# Mutational analysis of an antibody Fv against a HEPN domain-containing protein

Target, a HEPN domain-containing protein: MKIDELSLSYLKKAQVRFKALSFYKDNEAYSDVVREAQELVELLLKAVLRAIGVEVPKVHDVSRTLEKHRPLLPLALAESLDDIKKISKRLRKERELSFYGAEDFIPTEEYSLEDAELAINDAEFVLKAVQTVFKRH

Starting Fv (heavy and light chains, each numbered sequentially): VH: EVQLVQSGAEVKKPGSSVKVSCKASGGSFKFKRFSWVRQAPGQGLEWMGGIIRTFDLTNYAQKFQGRVTITADESTSTAYMELSSLRSEDTAVYYCARRDDTKKIFRESWGQGTLVTVSS VL: NFMLTQPHSVSESPGKTVTISCTRSSGSIGSYSVYWYQQRPGSAPTTVIYRNKKRPSGVPDRFSGSIDSSSNSASLTISGLKTEDEADYYCQSRNYPRKVQVFGGGTKLTVL

Predicted complex (target, then binder):
């Protein structure tokens, strides 16, 4: 797997954004935690696609592209891919609700501390799985 | 105020199943959280499982994995807990609880409890 | 998974202060919020402390919560004890990597 400056840049950006999640949580900005967690996961998956030499799609859900290239993934990451896809799908749905709302859902009023904690945990799982790709280099 | 009203007491035989209902009044049920907690006679509180944010995330304590099913019906504002393969040690009071812990408000409501007795 | 350990019972006289401990067996007590519940016989539990130290509306300010990282524990303190405070008390916390919630074993408070 080839590691270049752009893929490392994506990873570094994701690591900084991960650290910011607890700041949002501590300030009760729970909808922002959920939205930022989705963007962080997207960025991590783009870092992996770049590292395996695949063109990064312009869509928010890159997990389908990552699945198509499963044989190119390190085994540790490939073993986590099903969980990563579930996380990506859940957070994409949450991002739509957290930003736009819905008729019976107002983001700043409906997200809980538990939602933020779940989002942080999901983001951390993906971050740790992706980091294994970059630690070998 | 949110009130939780549970179904009535039940007497069950070992090996059967029980389904306890928990109807919420006084608020939106959509996108909310419910937990099920039981208490055997003279014992402490034991978390069984719950629905965690959104309709597709349900978690169970390892002890009950495979025997418990937690569901919700938004149209009736009712949560359900079904416990299968009942044993005598499943005799307990079963509580539903709903917690809202947002920026704006903290509320936690508990149902009145449902006694389930498992005996021959 | 983790455990929350509480003393089985505590007793104290009216007007005095009692502290009920809640020690976490693994992971940091400070990583996830601690909640405290009061349960009187025959009744459902009610929340007396949320997010380590906050009181829900209607809970007297003589109830307080704290965290001690050095002992990896949480504490519920009840000052100015009243006979109506006689109840079972439970702590509760979470482990979000495993997406579970855990109650402490409970403490019977007797007001003599």
């Amino acid at each position: 797997m080839k590691i270049d400056e752009l893929s490392l840049s994506y990873l570094k950006k994701a690591q900084v954004r991960f650290k910011a999640l607890s700041f949002y949580k501590d300030n009760e900005a729970y909808s922002d935690v959920v939205r930022e967690a989705q963007e962080l996961v997207e960025l991590l998956l783009k870092a992996v696609l770049r590292a395996i030499g695949v063109e990064v799609p312009k869509v928010h859900d890159v997990s389908r592209t990552l699945e198509k290239h499963r044989p190119l993934l390190p085994l540790a990451l490939a073993e986590s891919l099903d969980d990563i896809k579930k996380i990506s799908k859940r957070l994409r749905k949450e991002r739509e609700l957290s930003f736009y709302g819905a008729e019976d859902f107002i983001p700043t009023e409906e997200y809980s501390l538990e939602d933020a904690e779940l989002a942080i945990n999901d983001a951390e799982f993906v971050l740790k799985a992706v980091q294994t790709v970059f630690k070998r280099h | 105020e949110v009130q939780l009203v549970q179904s009535g007491a039940e007497v069950k035989k070992p090996g059967s199943s029980v389904k306890v209902s928990c109807k919420a009044s006084g608020g939106s049920f959509k996108f909310k959280r419910f937990s099920w907690v039981r208490q055997a006679p003279g014992q402490g509180l034991e978390w069984m499982g719950g629905i965690i944010r959104t309709f597709d995330l349900t978690n169970y304590a390892q002890k009950f994995q495979g025997r418990v099913t937690i569901t919700a019906d938004e149209s009736t504002s009712t949560a359900y807990m079904e416990l299968s393969s009942l044993r005598s040690e499943d005799t307990a009071v079963y509580y539903c609880a709903r917690r809202d812990d947002t920026k704006k408000i903290f509320r936690e409501s508990w149902g009145q409890g449902t006694l389930v007795t498992v005996s021959s | 998974n983790f455990m929350l350990t509480q003393p089985h019972s505590v007793s104290e006289s009216p007007g005095k202060t009692v502290t009920i401990s809640c020690t976490r067996s693994s992971g940091s007590i400070g990583s996830y919020s601690v909640y405290w519940y009061q349960q009187r016989p025959g009744s459902a539990p009610t929340t007396v402390i949320y997010r380590n130290k906050k009181r829900p509306s209607g809970v007297p300010d003589r109830f307080s919560g704290s965290i001690d990282s050095s002992s990896n524990s949480a504490s519920l303190t009840i000052s100015g004890l009243k006979t109506e405070d006689e109840a079972d008390y439970y702590c509760q916390s979470r482990n979000y990597p495993r997406k579970v919630q855990v109650f402490g074993g409970g403490t019977k408070l007797t007001v003599l």

All structures and effects on binding are computed; none is measured.

## 1. Heavy p.Arg33His

Heavy Arg33, in CDR-H1, hydrogen-bonds to target Ser112, rests against Glu114 and forms a salt bridge with Asp115. Introduced into the starting Fv, p.Arg33His is a predicted improvement for binding, and the variant becomes the incumbent. The histidine still meets target Glu114, while heavy Phe55 gains contact with target Arg90 and light Arg94 loses its packing against target Glu114. The shorter side chain may let neighbouring loops settle better.

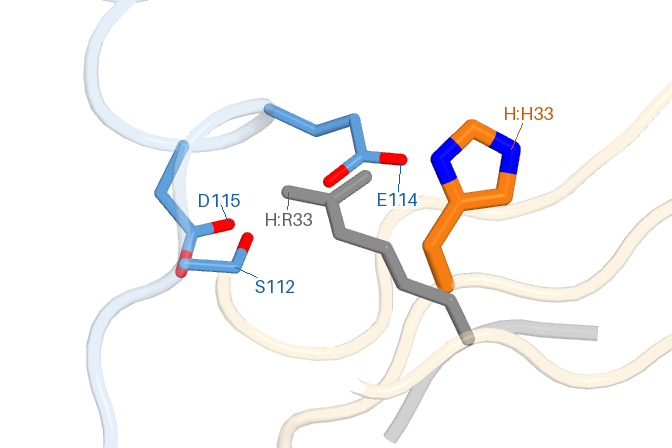
Heavy p.Arg33His, with the old side chain gray, the new one orange and target Ser112, Glu114 and Asp115 blue. These views use one predicted model apiece and draw its polar contacts as dashes; a bond that most other predictions lack is treated as absent in the text.

## 2. Light p.Arg51Met, p.Pro97Gln and p.Lys99Tyr

Light Arg51 (CDR-L2) pairs with target Glu28, hydrogen-bonds to Tyr30 and lies against Leu113. In CDR-L3, light Pro97 grazes target Asn121 and light Lys99 contacts target Leu118. With these mutations, predicted binding weakens sharply, and no reliable complex emerges. Loss of the arginine's polar contacts is a plausible cause, although it is not isolated.

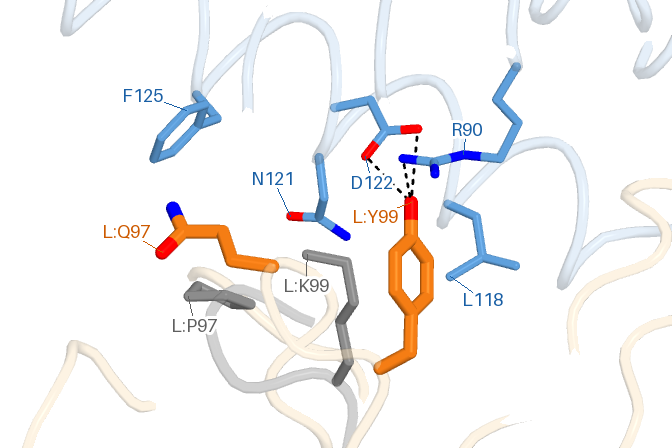
Light p.Lys99Tyr and p.Pro97Gln with target Leu118, Asn121 and Phe125.

## 3. Heavy p.Phe31Leu, p.Asp101Ser and p.Thr102Asn

Heavy Phe31 (CDR-H1) sits against target Leu97 and Phe105. In CDR-H3, heavy Asp101 shares a backbone hydrogen bond with target Leu113, close to the like-charged Glu114, and heavy Thr102 touches target Ser112. This combination is predicted to hurt binding severely. The Fv cannot be placed with confidence; any relief of charge repulsion may be outweighed by poorer packing or an altered loop shape.

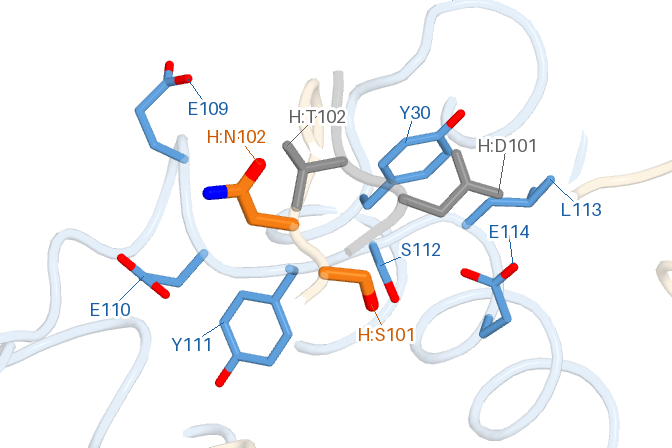
Heavy p.Thr102Asn and p.Asp101Ser with target Tyr111, Ser112, Leu113 and Glu114.

## 4. Light p.Asn95Ser, p.Lys99Tyr and p.Val100Ile

Of these CDR-L3 residues, only light Lys99 has a consistent partner, target Leu118. Judged against the incumbent, the variant's modelled hold is firmer, and all three mutations are carried forward. Light Tyr99 lies against target Glu114, while light Ser95 and Ile100 make no lasting contact. The ring may offer a broader packing surface, though its neighbours could also act through loop shape. Tyrosine here is thus unlikely to explain variant 2 by itself.

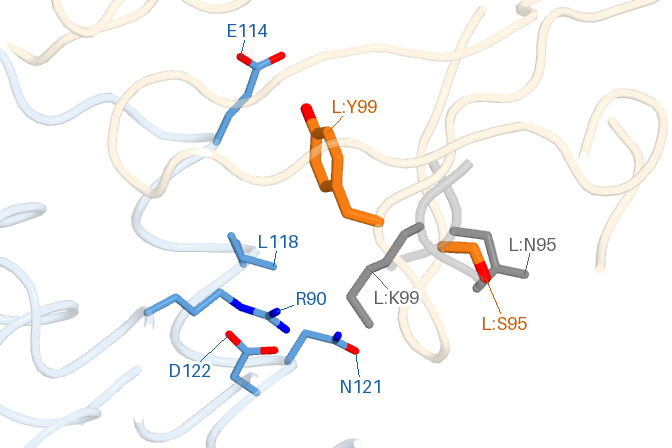
Light p.Lys99Tyr and p.Asn95Ser with target Glu114, Leu118 and Asn121.

## 5. Light p.Pro56Ala

Light Pro56 (CDR-L2) has no stable contact with the target. In this binder, p.Pro56Ala is a roughly neutral change for predicted binding and is not retained. The alanine likewise finds no partner, which probably explains the result. Elsewhere, light Tyr99 exchanges target Glu114 for contact with Asn121 and a hydrogen bond to Asp122.

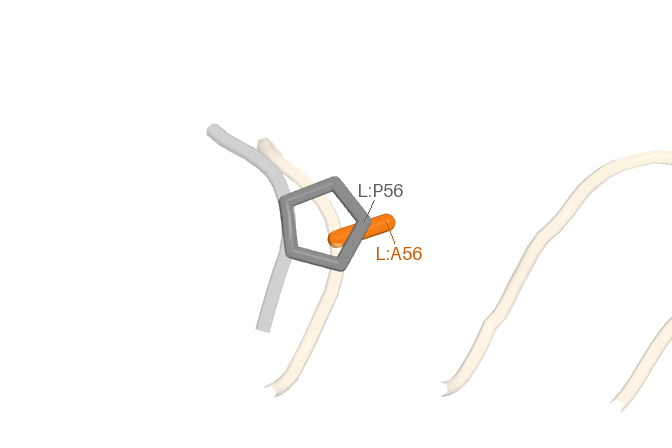
Light p.Pro56Ala, with no target residue near enough to draw.

## 6. Heavy p.Phe31Val and p.Leu57Glu; light p.Tyr96His

In the incumbent, heavy Phe31 touches target Ile106, heavy Leu57 (CDR-H2) meets target Arg90 and Leu118, and light Tyr96 (CDR-L3) rests on target Asn121. With these mutations, computed binding weakens.

Heavy Val31 has no consistent partner, heavy Glu57 forms a salt bridge with target Arg90, and light His96 contacts target Asn121 and Phe125 while hydrogen-bonding to Asp122. Among other shifts, light Arg94 loses its salt bridge to target Glu117, and heavy Thr102 leaves target Ser112. The new polar contacts apparently fail to repay these losses.

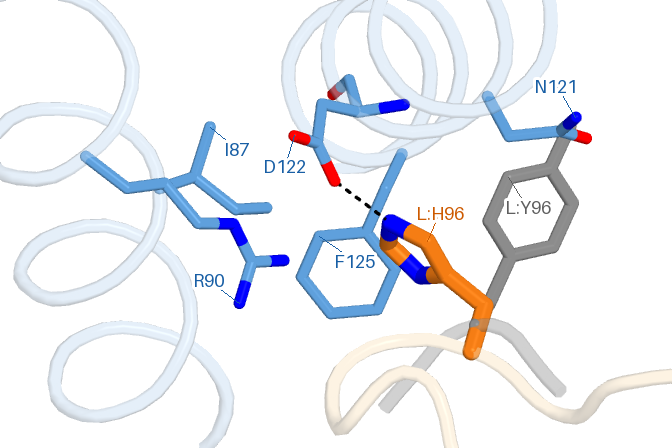
Light p.Tyr96His with target Asn121, Asp122 and Phe125, the old binder superposed on the new pose.

## 7. Heavy p.His33Arg; light p.Tyr96Phe and p.Gln101Lys

As modelled in the incumbent, heavy His33 hydrogen-bonds to target Ser112 and Asp115 and touches Glu114. Light Tyr96 contacts target Asn121, whereas light Gln101 (CDR-L3) has no regular partner. These mutations are expected to impair binding greatly, and the model finds no dependable docking arrangement. Variant 1 suggests that restoring arginine contributes.

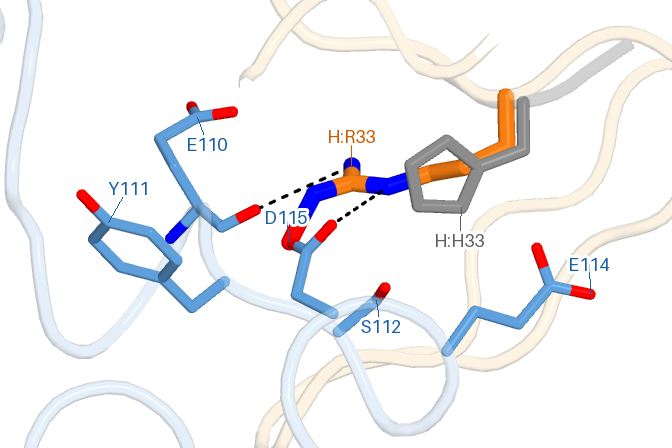
Heavy p.His33Arg with target Ser112, Glu114 and Asp115.

## 8. Heavy p.His33Arg, p.Thr54Ile and p.Phe55Tyr

Heavy His33, bonded to target Ser112 and Asp115, is replaced alongside two CDR-H2 residues. Heavy Thr54 touches target Tyr111 and hydrogen-bonds to Asp115; heavy Phe55 nestles among target Val34, Arg90, Leu91, Asp115 and Leu118. Relative to the incumbent, the predicted hold is far looser. With no trustworthy structure, the cause is uncertain: the restored arginine and a hydroxyl added in partly hydrophobic surroundings are both candidates.

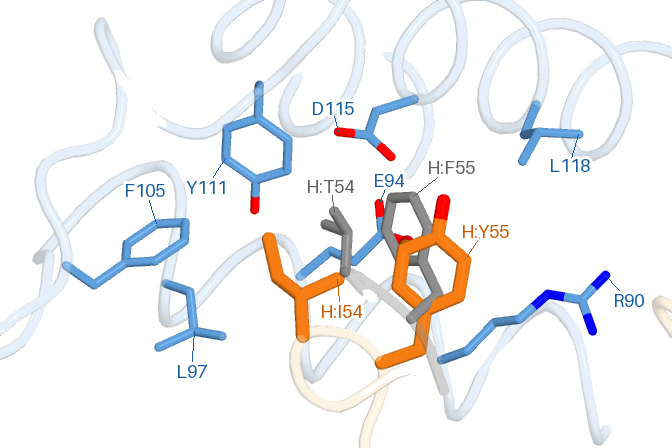
Heavy p.Phe55Tyr and p.Thr54Ile with target Arg90, Tyr111, Asp115 and Leu118.

## 9. Heavy p.Thr54Asn and p.Thr102Gln; light p.Arg51Lys

Heavy Thr54 contacts target Tyr111 and Asp115, heavy Thr102 runs along target Glu110, Tyr111 and Ser112, and light Arg51 engages target Glu28, Tyr30 and Leu113. Introduced together, the mutations are a large setback for predicted binding, leaving the complex poorly defined. Lysine keeps the charge but may lack arginine's hydrogen-bonding reach, and either threonine replacement could disturb packing.

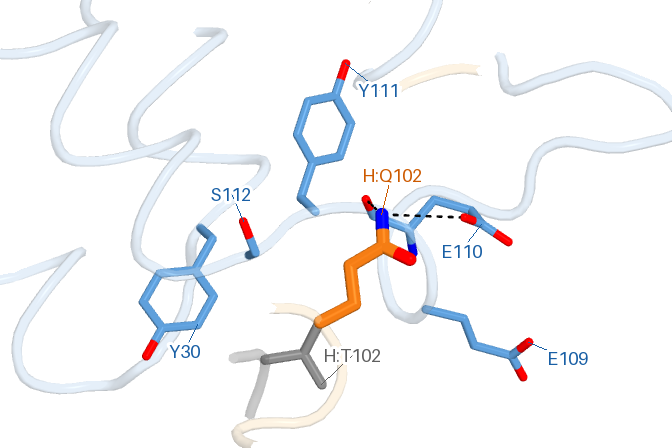
Heavy p.Thr102Gln with target Glu110, Tyr111 and Ser112.

## 10. Heavy p.Phe31Met and p.Asp56Ile; light p.Ser33Leu

Heavy Phe31 touches target Ile106, heavy Asp56 (CDR-H2) pairs with target Lys93, and light Ser33 (CDR-L1) brushes target Leu113 and Glu117. With these mutations, modelled binding falls steeply, and the new contacts cannot be assigned. Removing a salt bridge, losing a ring and crowding a small site could each contribute.

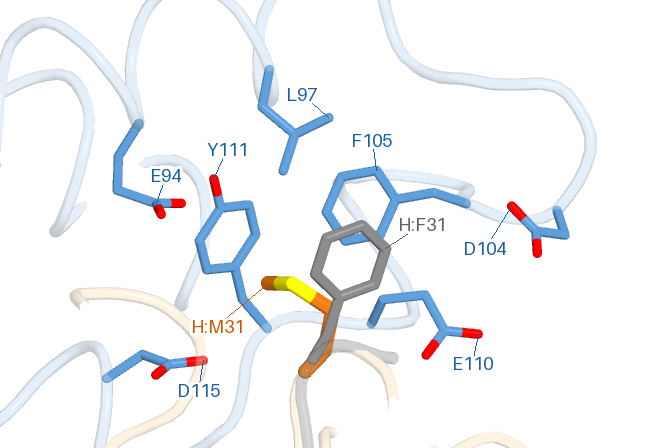
Heavy p.Phe31Met with target Leu97, Asp104 and Phe105.

## 11. Heavy p.Thr54Ile and p.Lys103Ser; light p.Arg94Tyr

Heavy Thr54 meets target Tyr111 and hydrogen-bonds to Asp115, heavy Lys103 (CDR-H3) leans on target Glu28, and light Arg94 (CDR-L3) forms salt bridges with target Glu114 and Glu117. This set is predicted to help binding, and the variant becomes the incumbent.

Heavy Ile54 gives up the hydrogen bond but extends its packing to target Leu97 and Phe105. Heavy Ser103 hydrogen-bonds to the backbone of target Thr108, and light Tyr94 to target Glu114. The backbones of light Ser33 and Ser95 gain bonds to target Glu117 and Asn121, respectively. Better coverage of the hydrophobic patch may contribute, but no mutation can be credited alone. The isoleucine now seems an unlikely sole cause of the loss in variant 8.

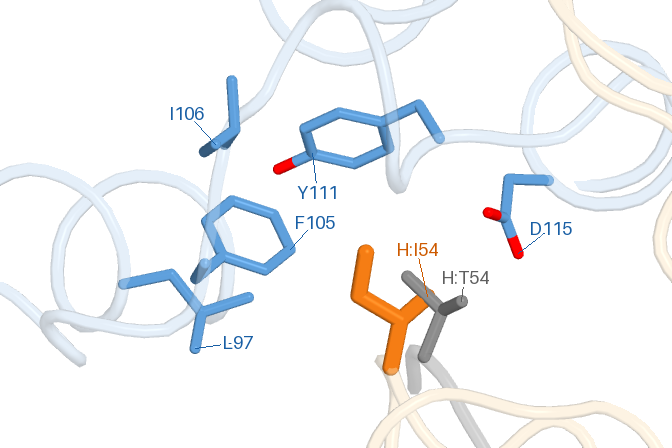
Heavy p.Thr54Ile with target Leu97, Phe105, Tyr111 and Asp115.

## 12. Heavy p.Leu57Met and p.Thr102Phe; light p.Tyr32Ala

Heavy Leu57 contacts target Arg90 and Leu118, heavy Thr102 touches target Tyr111 and Ser112, and light Tyr32 (CDR-L1) packs and hydrogen-bonds with target Asn121. Against the new incumbent, the computed hold is much looser.

Heavy Met57 keeps the same partners and heavy Phe102 adds target Glu109 and Glu110, but light Ala32 loses contact. Heavy Lys30 also loses its salt bridge to target Asp104, heavy His33 its bond to target Ser112, and heavy Ile54 its contact with target Phe105. The bulky phenylalanine may displace the heavy-chain loops, compounding the loss of the tyrosine.

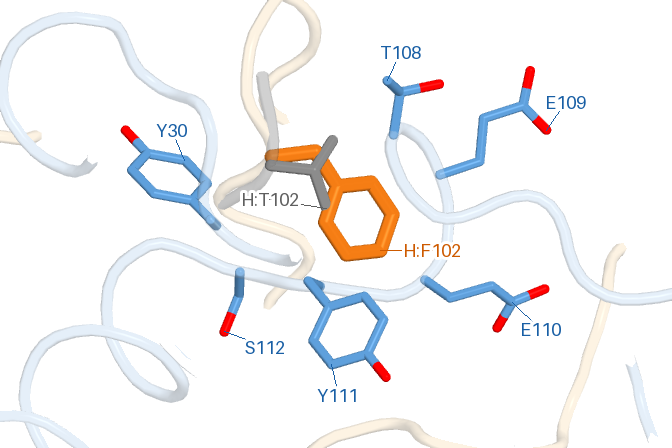
Heavy p.Thr102Phe with target Glu109, Glu110, Tyr111 and Ser112.

## 13. Heavy p.Ile54Asn; light p.Tyr96Asn and p.Tyr99Asn

Heavy Ile54 covers target Leu97, Phe105, Tyr111 and Asp115. Light Tyr96 lies on target Asn121 and Glu124, and light Tyr99 on target Glu114, Glu117 and Leu118. In this binder, the asparagines are a major predicted setback. Heavy Asn54 and light Asn96 hydrogen-bond to target Asp115 and Asn121, respectively, but lose their other partners, and light Asn99 only skims target Glu114. Small polar groups appear unable to replace the broader packing.

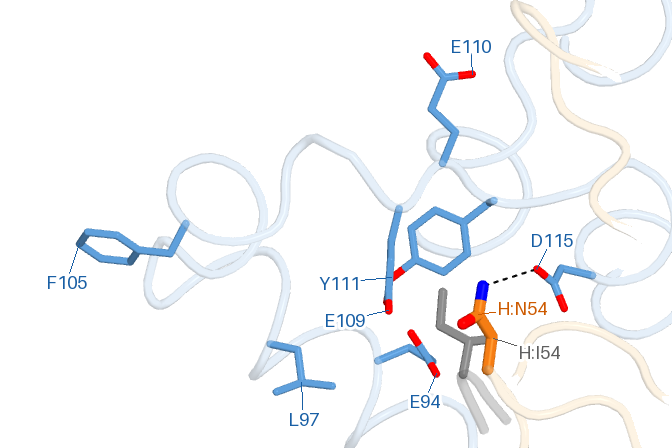
Heavy p.Ile54Asn with target Leu97, Phe105, Tyr111 and Asp115.

## 14. Heavy p.Phe31Met and p.Thr102Asp; light p.Ser31Asn

Heavy Phe31 rests on target Leu97 and Phe105, and heavy Thr102 on target Tyr111 and Ser112; light Ser31 (CDR-L1) just reaches target Lys25 and Glu117. With these mutations, predicted binding weakens greatly, and no credible bound structure results. The aspartate may be repelled by nearby target Glu109 and Glu110, and methionine may pack less well than the ring.

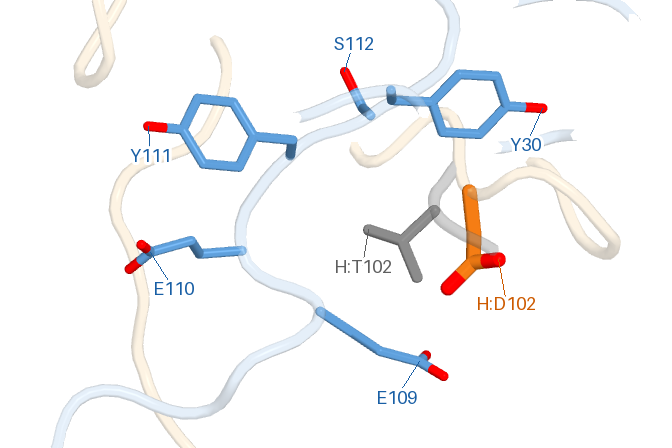
Heavy p.Thr102Asp with target Glu109, Glu110, Tyr111 and Ser112.

## Final design and target preferences

Variant 11 is the best overall. It carries heavy p.Arg33His, p.Thr54Ile and p.Lys103Ser with light p.Arg94Tyr, p.Asn95Ser, p.Lys99Tyr and p.Val100Ile. Its predicted binding is far better than that of the starting Fv, with moderate confidence in the interface.

Final Fv: VH: EVQLVQSGAEVKKPGSSVKVSCKASGGSFKFKHFSWVRQAPGQGLEWMGGIIRIFDLTNYAQKFQGRVTITADESTSTAYMELSSLRSEDTAVYYCARRDDTSKIFRESWGQGTLVTVSS VL: NFMLTQPHSVSESPGKTVTISCTRSSGSIGSYSVYWYQQRPGSAPTTVIYRNKKRPSGVPDRFSGSIDSSSNSASLTISGLKTEDEADYYCQSYSYPRYIQVFGGGTKLTVL

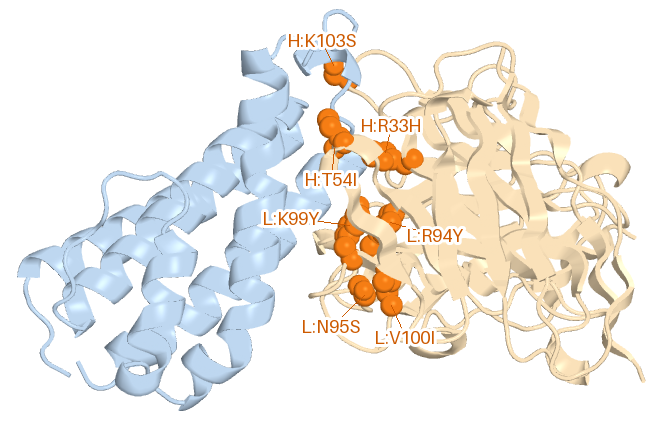
The final complex, with the target pale blue, the binder pale orange and side chains that differ from the start as orange spheres.

The predictions favor hydrophobic heavy-chain residues at two patches: Phe31 and Ile54 against target Leu97 and Phe105, and heavy Phe55 and Leu57 around target Arg90 and Leu118. Along the target helix from Glu114 to Glu124, they favor tyrosines at light 32, 94, 96 and 99, which together supply packing and hydrogen bonds. Near target Ser112, they prefer histidine to arginine at heavy 33, the only gain isolated to one mutation, and a compact threonine at heavy 102.

The favored design also matches charges. Heavy Lys30, Lys32, Asp56 and Arg99 pair with target Asp104, Glu110, Lys93 and Glu114, respectively, and light Arg51 and Lys54 with target Glu28.

The predictions argue against trading broad packing for small polar groups, and against bulk or negative charge at heavy 102. Every variant replacing heavy Phe31, heavy Thr102, light Arg51 or light Tyr96 also fares worse, although each carries other mutations, so these cautions remain inferences.